**Scientist:** The target is a Dabb family protein from Enterobacterales.

Target sequence: MRYIQEYCNTATYFLSYLGRIRFQEPCMIRHILLLKFTSDIKEQQLAAIKEAFIFIQHQIKGIFSVEWGNNISSENKNKGFTHAVTITFYDHKTLSNYLSHPAHNKLKELILDSVEDIIVFDYEVA

Starting nanobody, numbered sequentially along the chain: EVQLVESGGGLVQAGGSLRLSCVASGITDDLWLQAWYRQPPGNERDWVATISDEVSAYADSVKGRFTVSRDNAKNTLYLQMNSLEPEDTATYYCWDLWNNIWGQGTLVTVSS

A model of the two together, with the target as the first chain:
Amino acid sequence: MRYIQEYCNTATYFLSYLGRIRFQEPCMIRHILLLKFTSDIKEQQLAAIKEAFIFIQHQIKGIFSVEWGNNISSENKNKGFTHAVTITFYDHKTLSNYLSHPAHNKLKELILDSVEDIIVFDYEVA
Amino acid sequence: EVQLVESGGGLVQAGGSLRLSCVASGITDDLWLQAWYRQPPGNERDWVATISDEVSAYADSVKGRFTVSRDNAKNTLYLQMNSLEPEDTATYYCWDLWNNIWGQGTLVTVSS
């Protein structure tokens, strides 16, 4: 069912001729990165990585928002991952375009020597 | 090895214009993202504008008044500042993100 695949829990139909026009809301995708940096990362490099992640929303269409944060949990369960990036995409297609985009490739080059490990978690926003 | 030098700052009356320049020397092929920041007296550095080859983005406070541009042949980043307000008074810094270097800054003072 091709036209349902892009829509989360809300299905809105176009009703022509006899009824109301409704819009089917796209299924937004939350793309979460947990970052574990090498122990020798410097504050200035961390700032550059943050700014590159934030700027990518201007380089690639289909990004709703980019959020950057440091771990504030006191539960000691972060397992060495100290920072998170959350990128919200308008739909599955824009996530796919992001993953292959030249700007994303440049971002990966920037972080290559600074990131020890990364966890990626994608989900559909209900 | 890359060095950034800002120029073009000075004293200007409110409503006036200035054009800042940031010359990169030491030649690099990888001038990916470059940005302008400003530091008002007694405050932290605030983001002003960022440019790549394809797009630019601006802080809300300067949108429509400031324009960032780049001349790759001269390795020079520009900030055209129009309709200046006293709140624009700050030391303006250029930043090259890929090389992670800052210039020394140029002071802009906007009088009422």
């Amino acid at each position: 069912m091709r036209y349902i695949q892009e829509y989360c829990n809300t299905a809105t139909y176009f009703l022509s001729y006899l009824g109301r026009i409704r819009f089917q809301e796209p299924c937004m995708i939350r793309h979460i990165l947990l970052l574990k940096f090498t122990s020798d990362i410097k504050e200035q490099q961390l700032a550059a990585i943050k700014e590159a992640f934030i700027f990518i929303q201007h380089q690639i269409k289909g990004i709703f928002s980019v959020e950057w944060g440091n771990n504030i949990s006191s539960e000691n369960k972060n397992k060495g991952f100290t920072h998170a990036v959350t990128i919200t995409f308008y739909d599955h297609k824009t996530l796919s375009n992001y993953l292959s985009h030249p700007a994303h490739n440049k971002l990966k080059e920037l972080i290559l020597d600074s990131v020890e490990d990364i966890i990626v978690f994608d989900y559909e926003v209900a | 090895e890359v060095q950034l030098v800002e120029s073009g700052g000075g004293l200007v009356q409110a409503g006036g214009s200035l054009r800042l320049s940031c010359v990169a020397s030491g030649i690099t092929d990888d001038l990916w993202l470059q940005a302008w920041y400003r530091q008002p007296p007694g405050n932290e550095r605030d983001w002003v504008a960022t440019i790549s080859d394809e797009v630019s983005a601006y802080a809300d406070s300067v949108k429509g008044r400031f324009t960032v541009s780049r001349d790759n042949a001269k390795n020079t980043l520009y900030l055209q500042m129009n309709s200046l307000e006293p709140e624009d008074t700050a030391t303006y810094y250029c930043w090259d993100l890929w090389n992670n270097i800052w210039g020394q800054g140029t002071l802009v003072t906007v009088s009422s």

**Colleague:** All structures and binding effects here are computed estimates, and none has been checked by experiment.

**Scientist:** The first step is L to I at binder position 97, in CDR3. Is predicted binding stronger or weaker?

**Colleague:** Stronger, so this becomes the incumbent. Leucine touches the target's A48, E51, A52 and L110, while isoleucine keeps only A48 and E51. Elsewhere, binder T50 gains a hydrogen bond to target E51, and binder S52 and W95 meet target F55 and A47, respectively. Branching nearer the backbone may let these other residues settle closer.

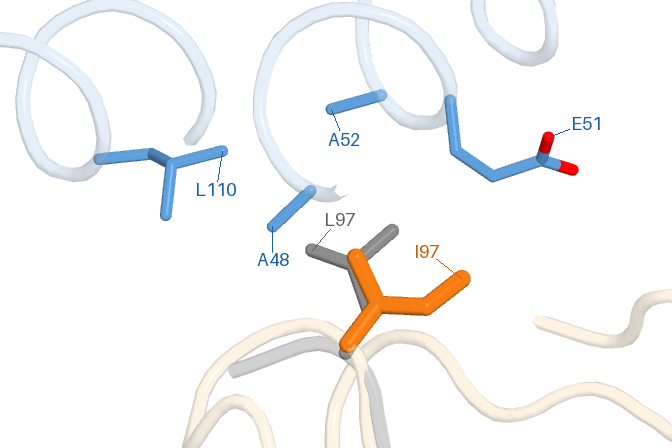
L to I at position 97 near target A48, E51, A52 and L110, with the old side chain gray, the new one orange and target residues blue. These views use one predicted model apiece and draw its polar contacts as dashes; the discussion ignores those that don't recur across predictions.

**Scientist:** How would S to A at position 52, in CDR2, change engagement with the target?

**Colleague:** It is predicted to weaken engagement, so serine stays. Serine rests against target F55 and hydrogen-bonds to Q59. Alanine touches both but has no hydroxyl for that bond. The pose also shifts, trading several contacts and breaking the bond from binder T50 to target E51, so the cost may extend beyond the hydroxyl.

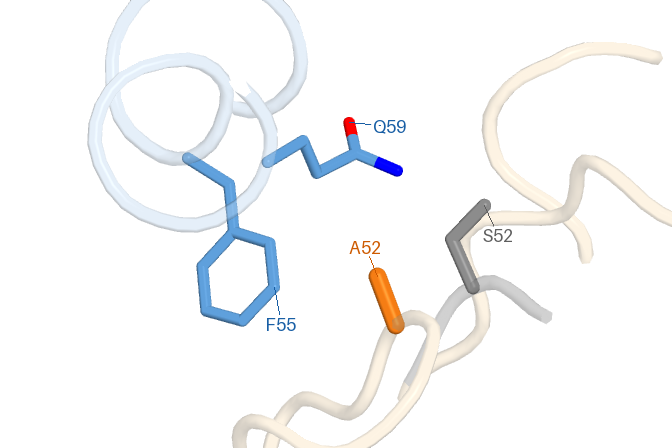
S to A at position 52, beside target F55 and Q59.

**Scientist:** Take D to E at position 53, E to D at 54, V to I at 55 and W to I at 98. How does that rank against the incumbent?

**Colleague:** Far below it in predicted binding. Binder E53 gains a salt bridge to target K106, while position 54 still has no steady contact. Binder I55 exchanges target F55 for Q59, I98 loses target K106, and framework Y37 loses its hydrogen bond to target E51. These losses plausibly outweigh the new charge pair.

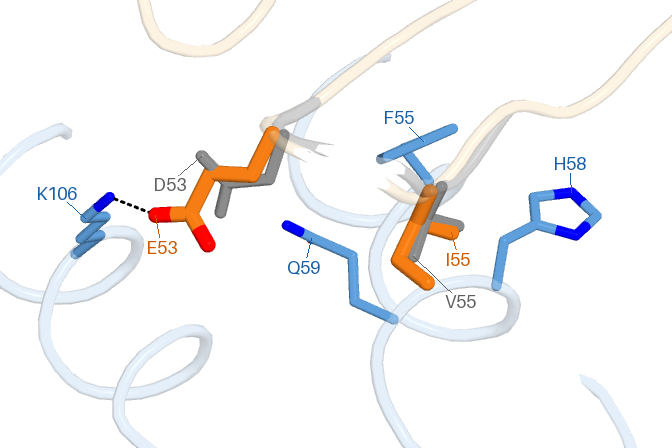
V to I at position 55 and D to E at 53, with target F55, H58, Q59 and K106.

**Scientist:** Is W to Y at both positions 32 and 98 positive, negative or null for affinity?

**Colleague:** Positive, by prediction, and both carry forward. In CDR1, Y32 keeps tryptophan's contact with target K106 and adds a hydrogen bond to Q59. In CDR3, Y98 keeps target K106 and L110 and adds A52. Binder T50 loses its bond to target E51. Tyrosine's smaller ring and hydroxyl may suit this mixed polar and nonpolar surface, though neither substitution can take sole credit.

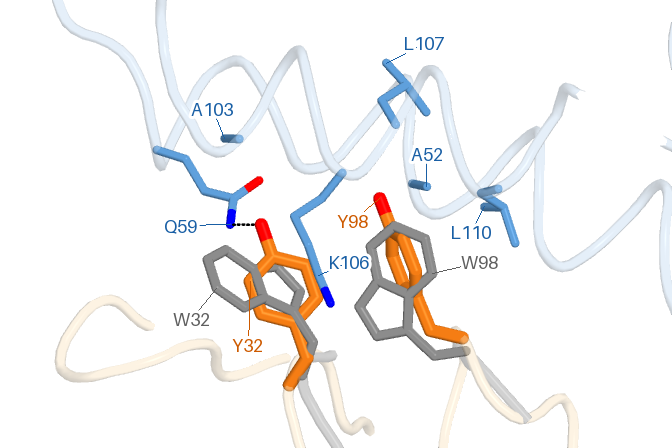
W to Y at positions 32 and 98, with target A52, Q59, K106 and L110.

**Scientist:** Next come Y to K at position 32, T to L at 50, I to M at 97 and Y to W at 98. Stronger or weaker?

**Colleague:** Much weaker in the prediction, with no reliable placement on the target. Both tyrosines go, and the residues facing target F55, A48 and E51 change shape. That may disturb too much at once, but there are no trustworthy new contacts to explain it.

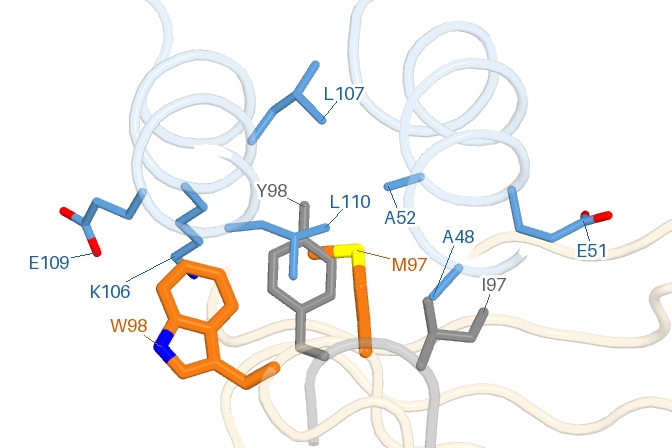
Y to W at position 98 and I to M at 97, with target A48, E51, A52, K106 and L110.

**Scientist:** What would S to D at position 52 do to engagement on its own?

**Colleague:** It sharply weakens predicted engagement, and the incumbent stands. Like serine, aspartate lies against target F55 and hydrogen-bonds to Q59, and binder V55 even gains contact with F55. The contacts don't explain the drop. One possibility is the cost of stripping water from a charged group.

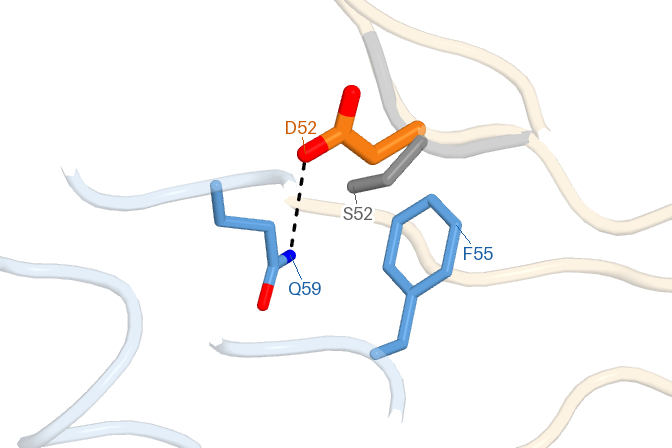
S to D at position 52, beside target F55 and Q59.

**Scientist:** Where does a variant rank with Y to F at position 32, T to W at 50, A to T at 57 and Y to G at 98?

**Colleague:** Far below the incumbent, as modelled. Binder F32 still meets target K106 but lacks the hydroxyl for Q59, and binder G98 only grazes target L110. Binder W50 spreads across target I54, F55 and H58, while binder T57 keeps just H58. The added bulk apparently cannot make up for the losses.

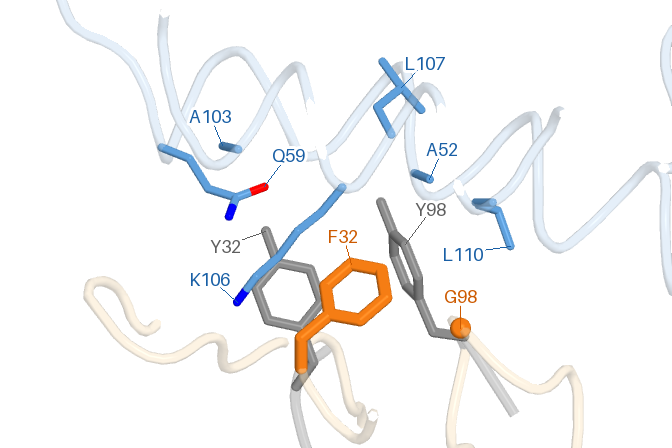
Y to F at position 32 and Y to G at 98, with target A52, Q59, K106 and L110.

**Scientist:** Rate Y to W at position 32 with L to F at 33: positive, negative or null?

**Colleague:** Strongly negative for expected affinity, and the binding pose is uncertain. Binder L33 normally fits against target A52 and F55, where a rigid ring might crowd. Earlier incumbents accommodate W32, which casts suspicion on F33, but this step doesn't separate them.

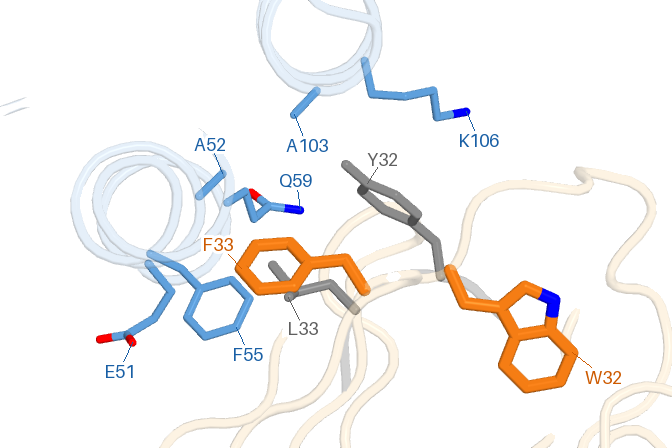
L to F at position 33 and Y to W at 32, with target A52, F55, Q59 and K106.

**Scientist:** Now Y to P at position 32, L to E at 33, S to D at 56 and Y to I at 98. Is binding stronger or weaker?

**Colleague:** Far weaker by computation, without a dependable pose. Binder S56 only brushes target F55 beforehand, but the other three make substantial contacts. Proline could distort CDR1, glutamate brings charge toward the nonpolar target A52 and F55, and isoleucine removes a ring. Any of these might contribute.

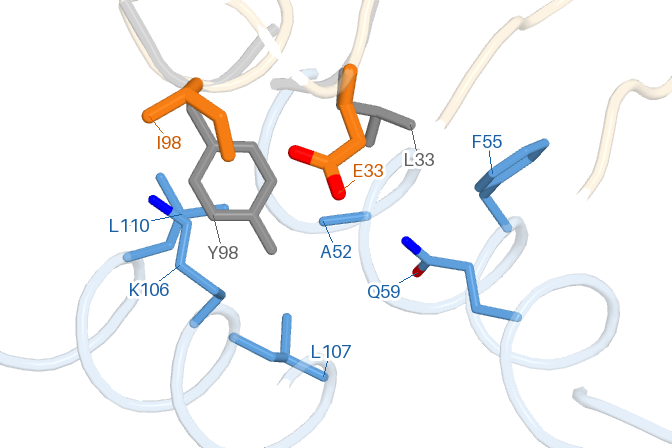
Y to I at position 98 and L to E at 33, laid onto the incumbent's pose, with target A52, F55, K106 and L110.

**Scientist:** How would engagement change with D to S at position 29, Q to M at 34, S to D at 52 and N to R at 99?

**Colleague:** It is predicted to strengthen, and all four enter the incumbent. Binder positions 29, 34 and 99 have no steady target contact before or after. Binder D52 keeps serine's contacts with target F55 and Q59, and binder V55 gains F55, just as with aspartate alone. Since that single substitution fares badly, the other three together seem to make the difference. Removing a negative charge and adding a positive one may offset the aspartate, or the loops may be better supported, but the contacts don't say.

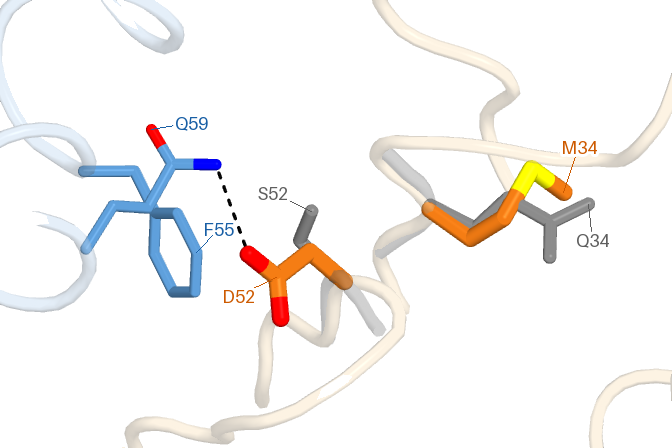
S to D at position 52 and Q to M at 34, with target F55 and Q59.

**Scientist:** Against that incumbent, how do Y to M at position 32, L to F at 33, S to D at 56 and I to L at 97 rank together?

**Colleague:** Far below it in the prediction, with no convincing docked arrangement. Methionine cannot reproduce tyrosine's hydroxyl bond to target Q59, phenylalanine again enlarges binder position 33, and leucine reverses an earlier gain. Each is a plausible cause.

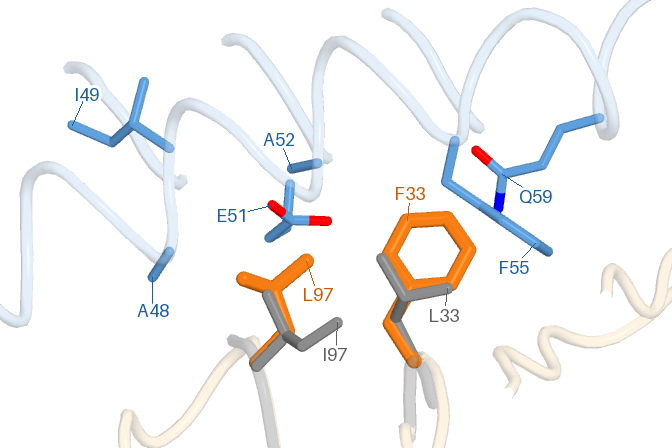
I to L at position 97 and L to F at 33, laid onto the incumbent's pose, with target A48, E51, A52 and F55.

**Scientist:** How would you rate T to F at position 50 with D to Y at 52 for affinity?

**Colleague:** Heavily negative, as computed, and the complex has no reliable pose. Both original side chains are compact and already touch target F55. Aromatic rings can pair well with phenylalanine, but there may be no room here for two.

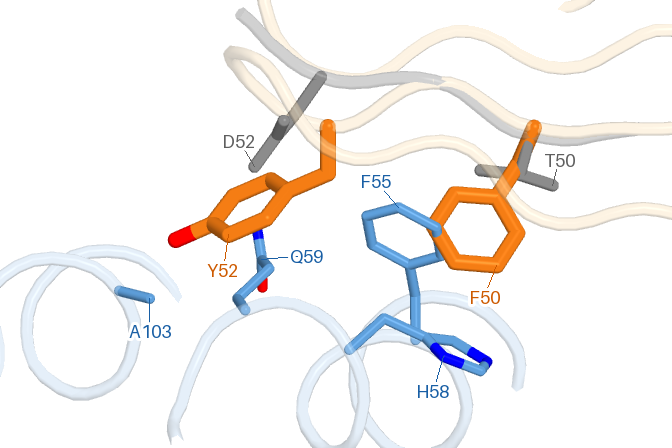
D to Y at position 52 and T to F at 50, laid onto the incumbent's pose, with target F55, H58 and Q59.

**Scientist:** And T to A at position 50 alone: stronger or weaker?

**Colleague:** Weaker, by prediction, so threonine stays. Alanine still touches target F55, but binder L33 loses target A52 and binder A57 loses F55. Binder Y98 trades a hydrogen bond to the backbone of target L107 for packing against that residue. Threonine may help seat the wider interface.

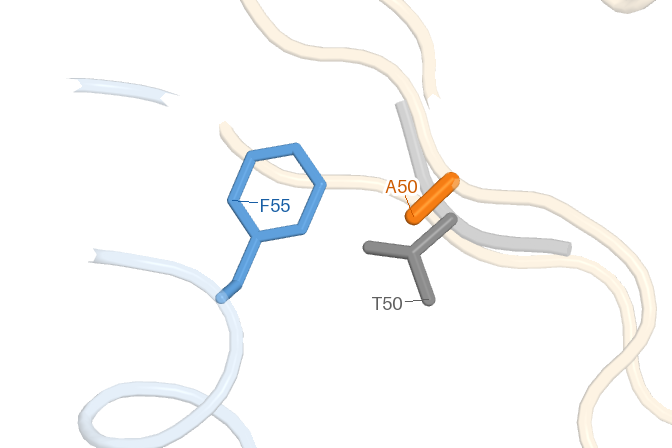
T to A at position 50, beside target F55.

**Scientist:** What happens to engagement with D to R at position 52, W to V at 95, Y to S at 98 and N to V at 100?

**Colleague:** It is expected to weaken greatly, and the binder cannot be placed with confidence. In the incumbent, W95 covers target A47, A48 and E51, Y98 spans target A52, K106 and L110, and N100 hydrogen-bonds to the backbone of target Q44. Losing two rings and an amide probably strips much of CDR3's hold, although the charge reversal at 52 may also matter.

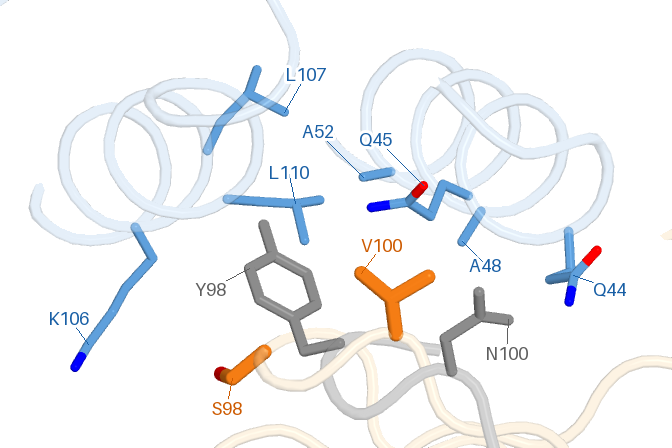
Y to S at position 98 and N to V at 100, with target Q44, A52, K106, L107 and L110.

**Scientist:** Where would you place Y to D at position 32, A to K at 57, W to I at 95 and Y to M at 98?

**Colleague:** Far below the incumbent in modelled binding. Binder D32 forms a salt bridge with target K106 but gives up Q59, while binder K57 retains target F55 and H58. Binder I95 has no steady contact, and M98 loses the backbone bond to target L107. Other contacts rearrange too. Again, a salt bridge to K106 seems insufficient to cover losses elsewhere.

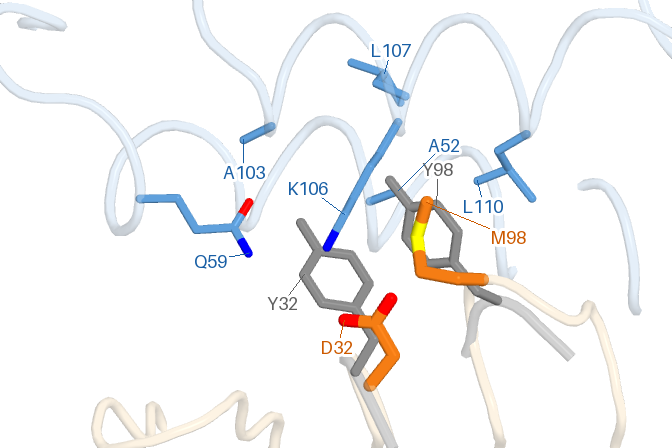
Y to M at position 98 and Y to D at 32, with target A52, Q59, K106, L107 and L110.

**Scientist:** Consider M to G at position 34, V to I at 55, A to Y at 57 and Y to I at 98. Positive, negative or null?

**Colleague:** Very negative for predicted affinity, with a pose too uncertain to read. Larger residues at binder positions 55 and 57 could crowd target F55 and H58, glycine could loosen CDR1, and isoleucine lacks tyrosine's reach and hydroxyl. Their separate effects are unresolved.

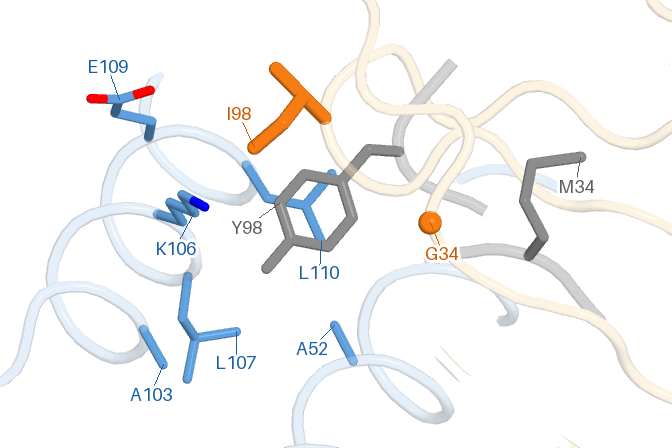
Y to I at position 98 and M to G at 34, with target A52, K106, L107 and L110.

**Scientist:** Which design comes out best overall?

**Colleague:** The incumbent from step ten, which has a confidently modelled interface and is predicted to bind far better than the start. It carries D to S at position 29, W to Y at 32, Q to M at 34, S to D at 52, L to I at 97, W to Y at 98 and N to R at 99.

Final sequence: EVQLVESGGGLVQAGGSLRLSCVASGITSDLYLMAWYRQPPGNERDWVATIDDEVSAYADSVKGRFTVSRDNAKNTLYLQMNSLEPEDTATYYCWDIYRNIWGQGTLVTVSS

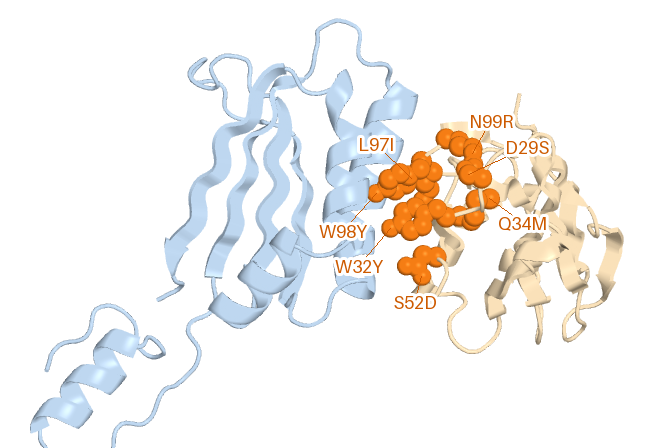
The final complex, with the target pale blue, the binder pale orange and side chains that differ from the start as orange spheres.

**Scientist:** So what does this target want from a binder?

**Colleague:** The predictions favor close packing on its helices, supported by hydrogen bonds. Tyrosines at binder positions 32 and 98 supply both, flanking target K106 and bonding to Q59 and the L107 backbone. Around target F55, they favor the modest side chains of binder L33, T50, V55 and A57. Binder position 52 does best with a small hydrogen-bonding partner for target Q59, with aspartate favored only alongside binder S29, M34 and R99.

Binder W95 and the branched I97 cover target A48 and E51, while binder Y37 and N100 bond to target E51 and the Q44 backbone, respectively. Of those four, only I97 is compared on its own.

The predictions disfavor alanine at binder position 50 or 52. Judging from combined substitutions, they also discourage crowding target F55 with large rings, removing the CDR3 aromatics, or giving up packing and hydrogen bonds for a salt bridge to target K106.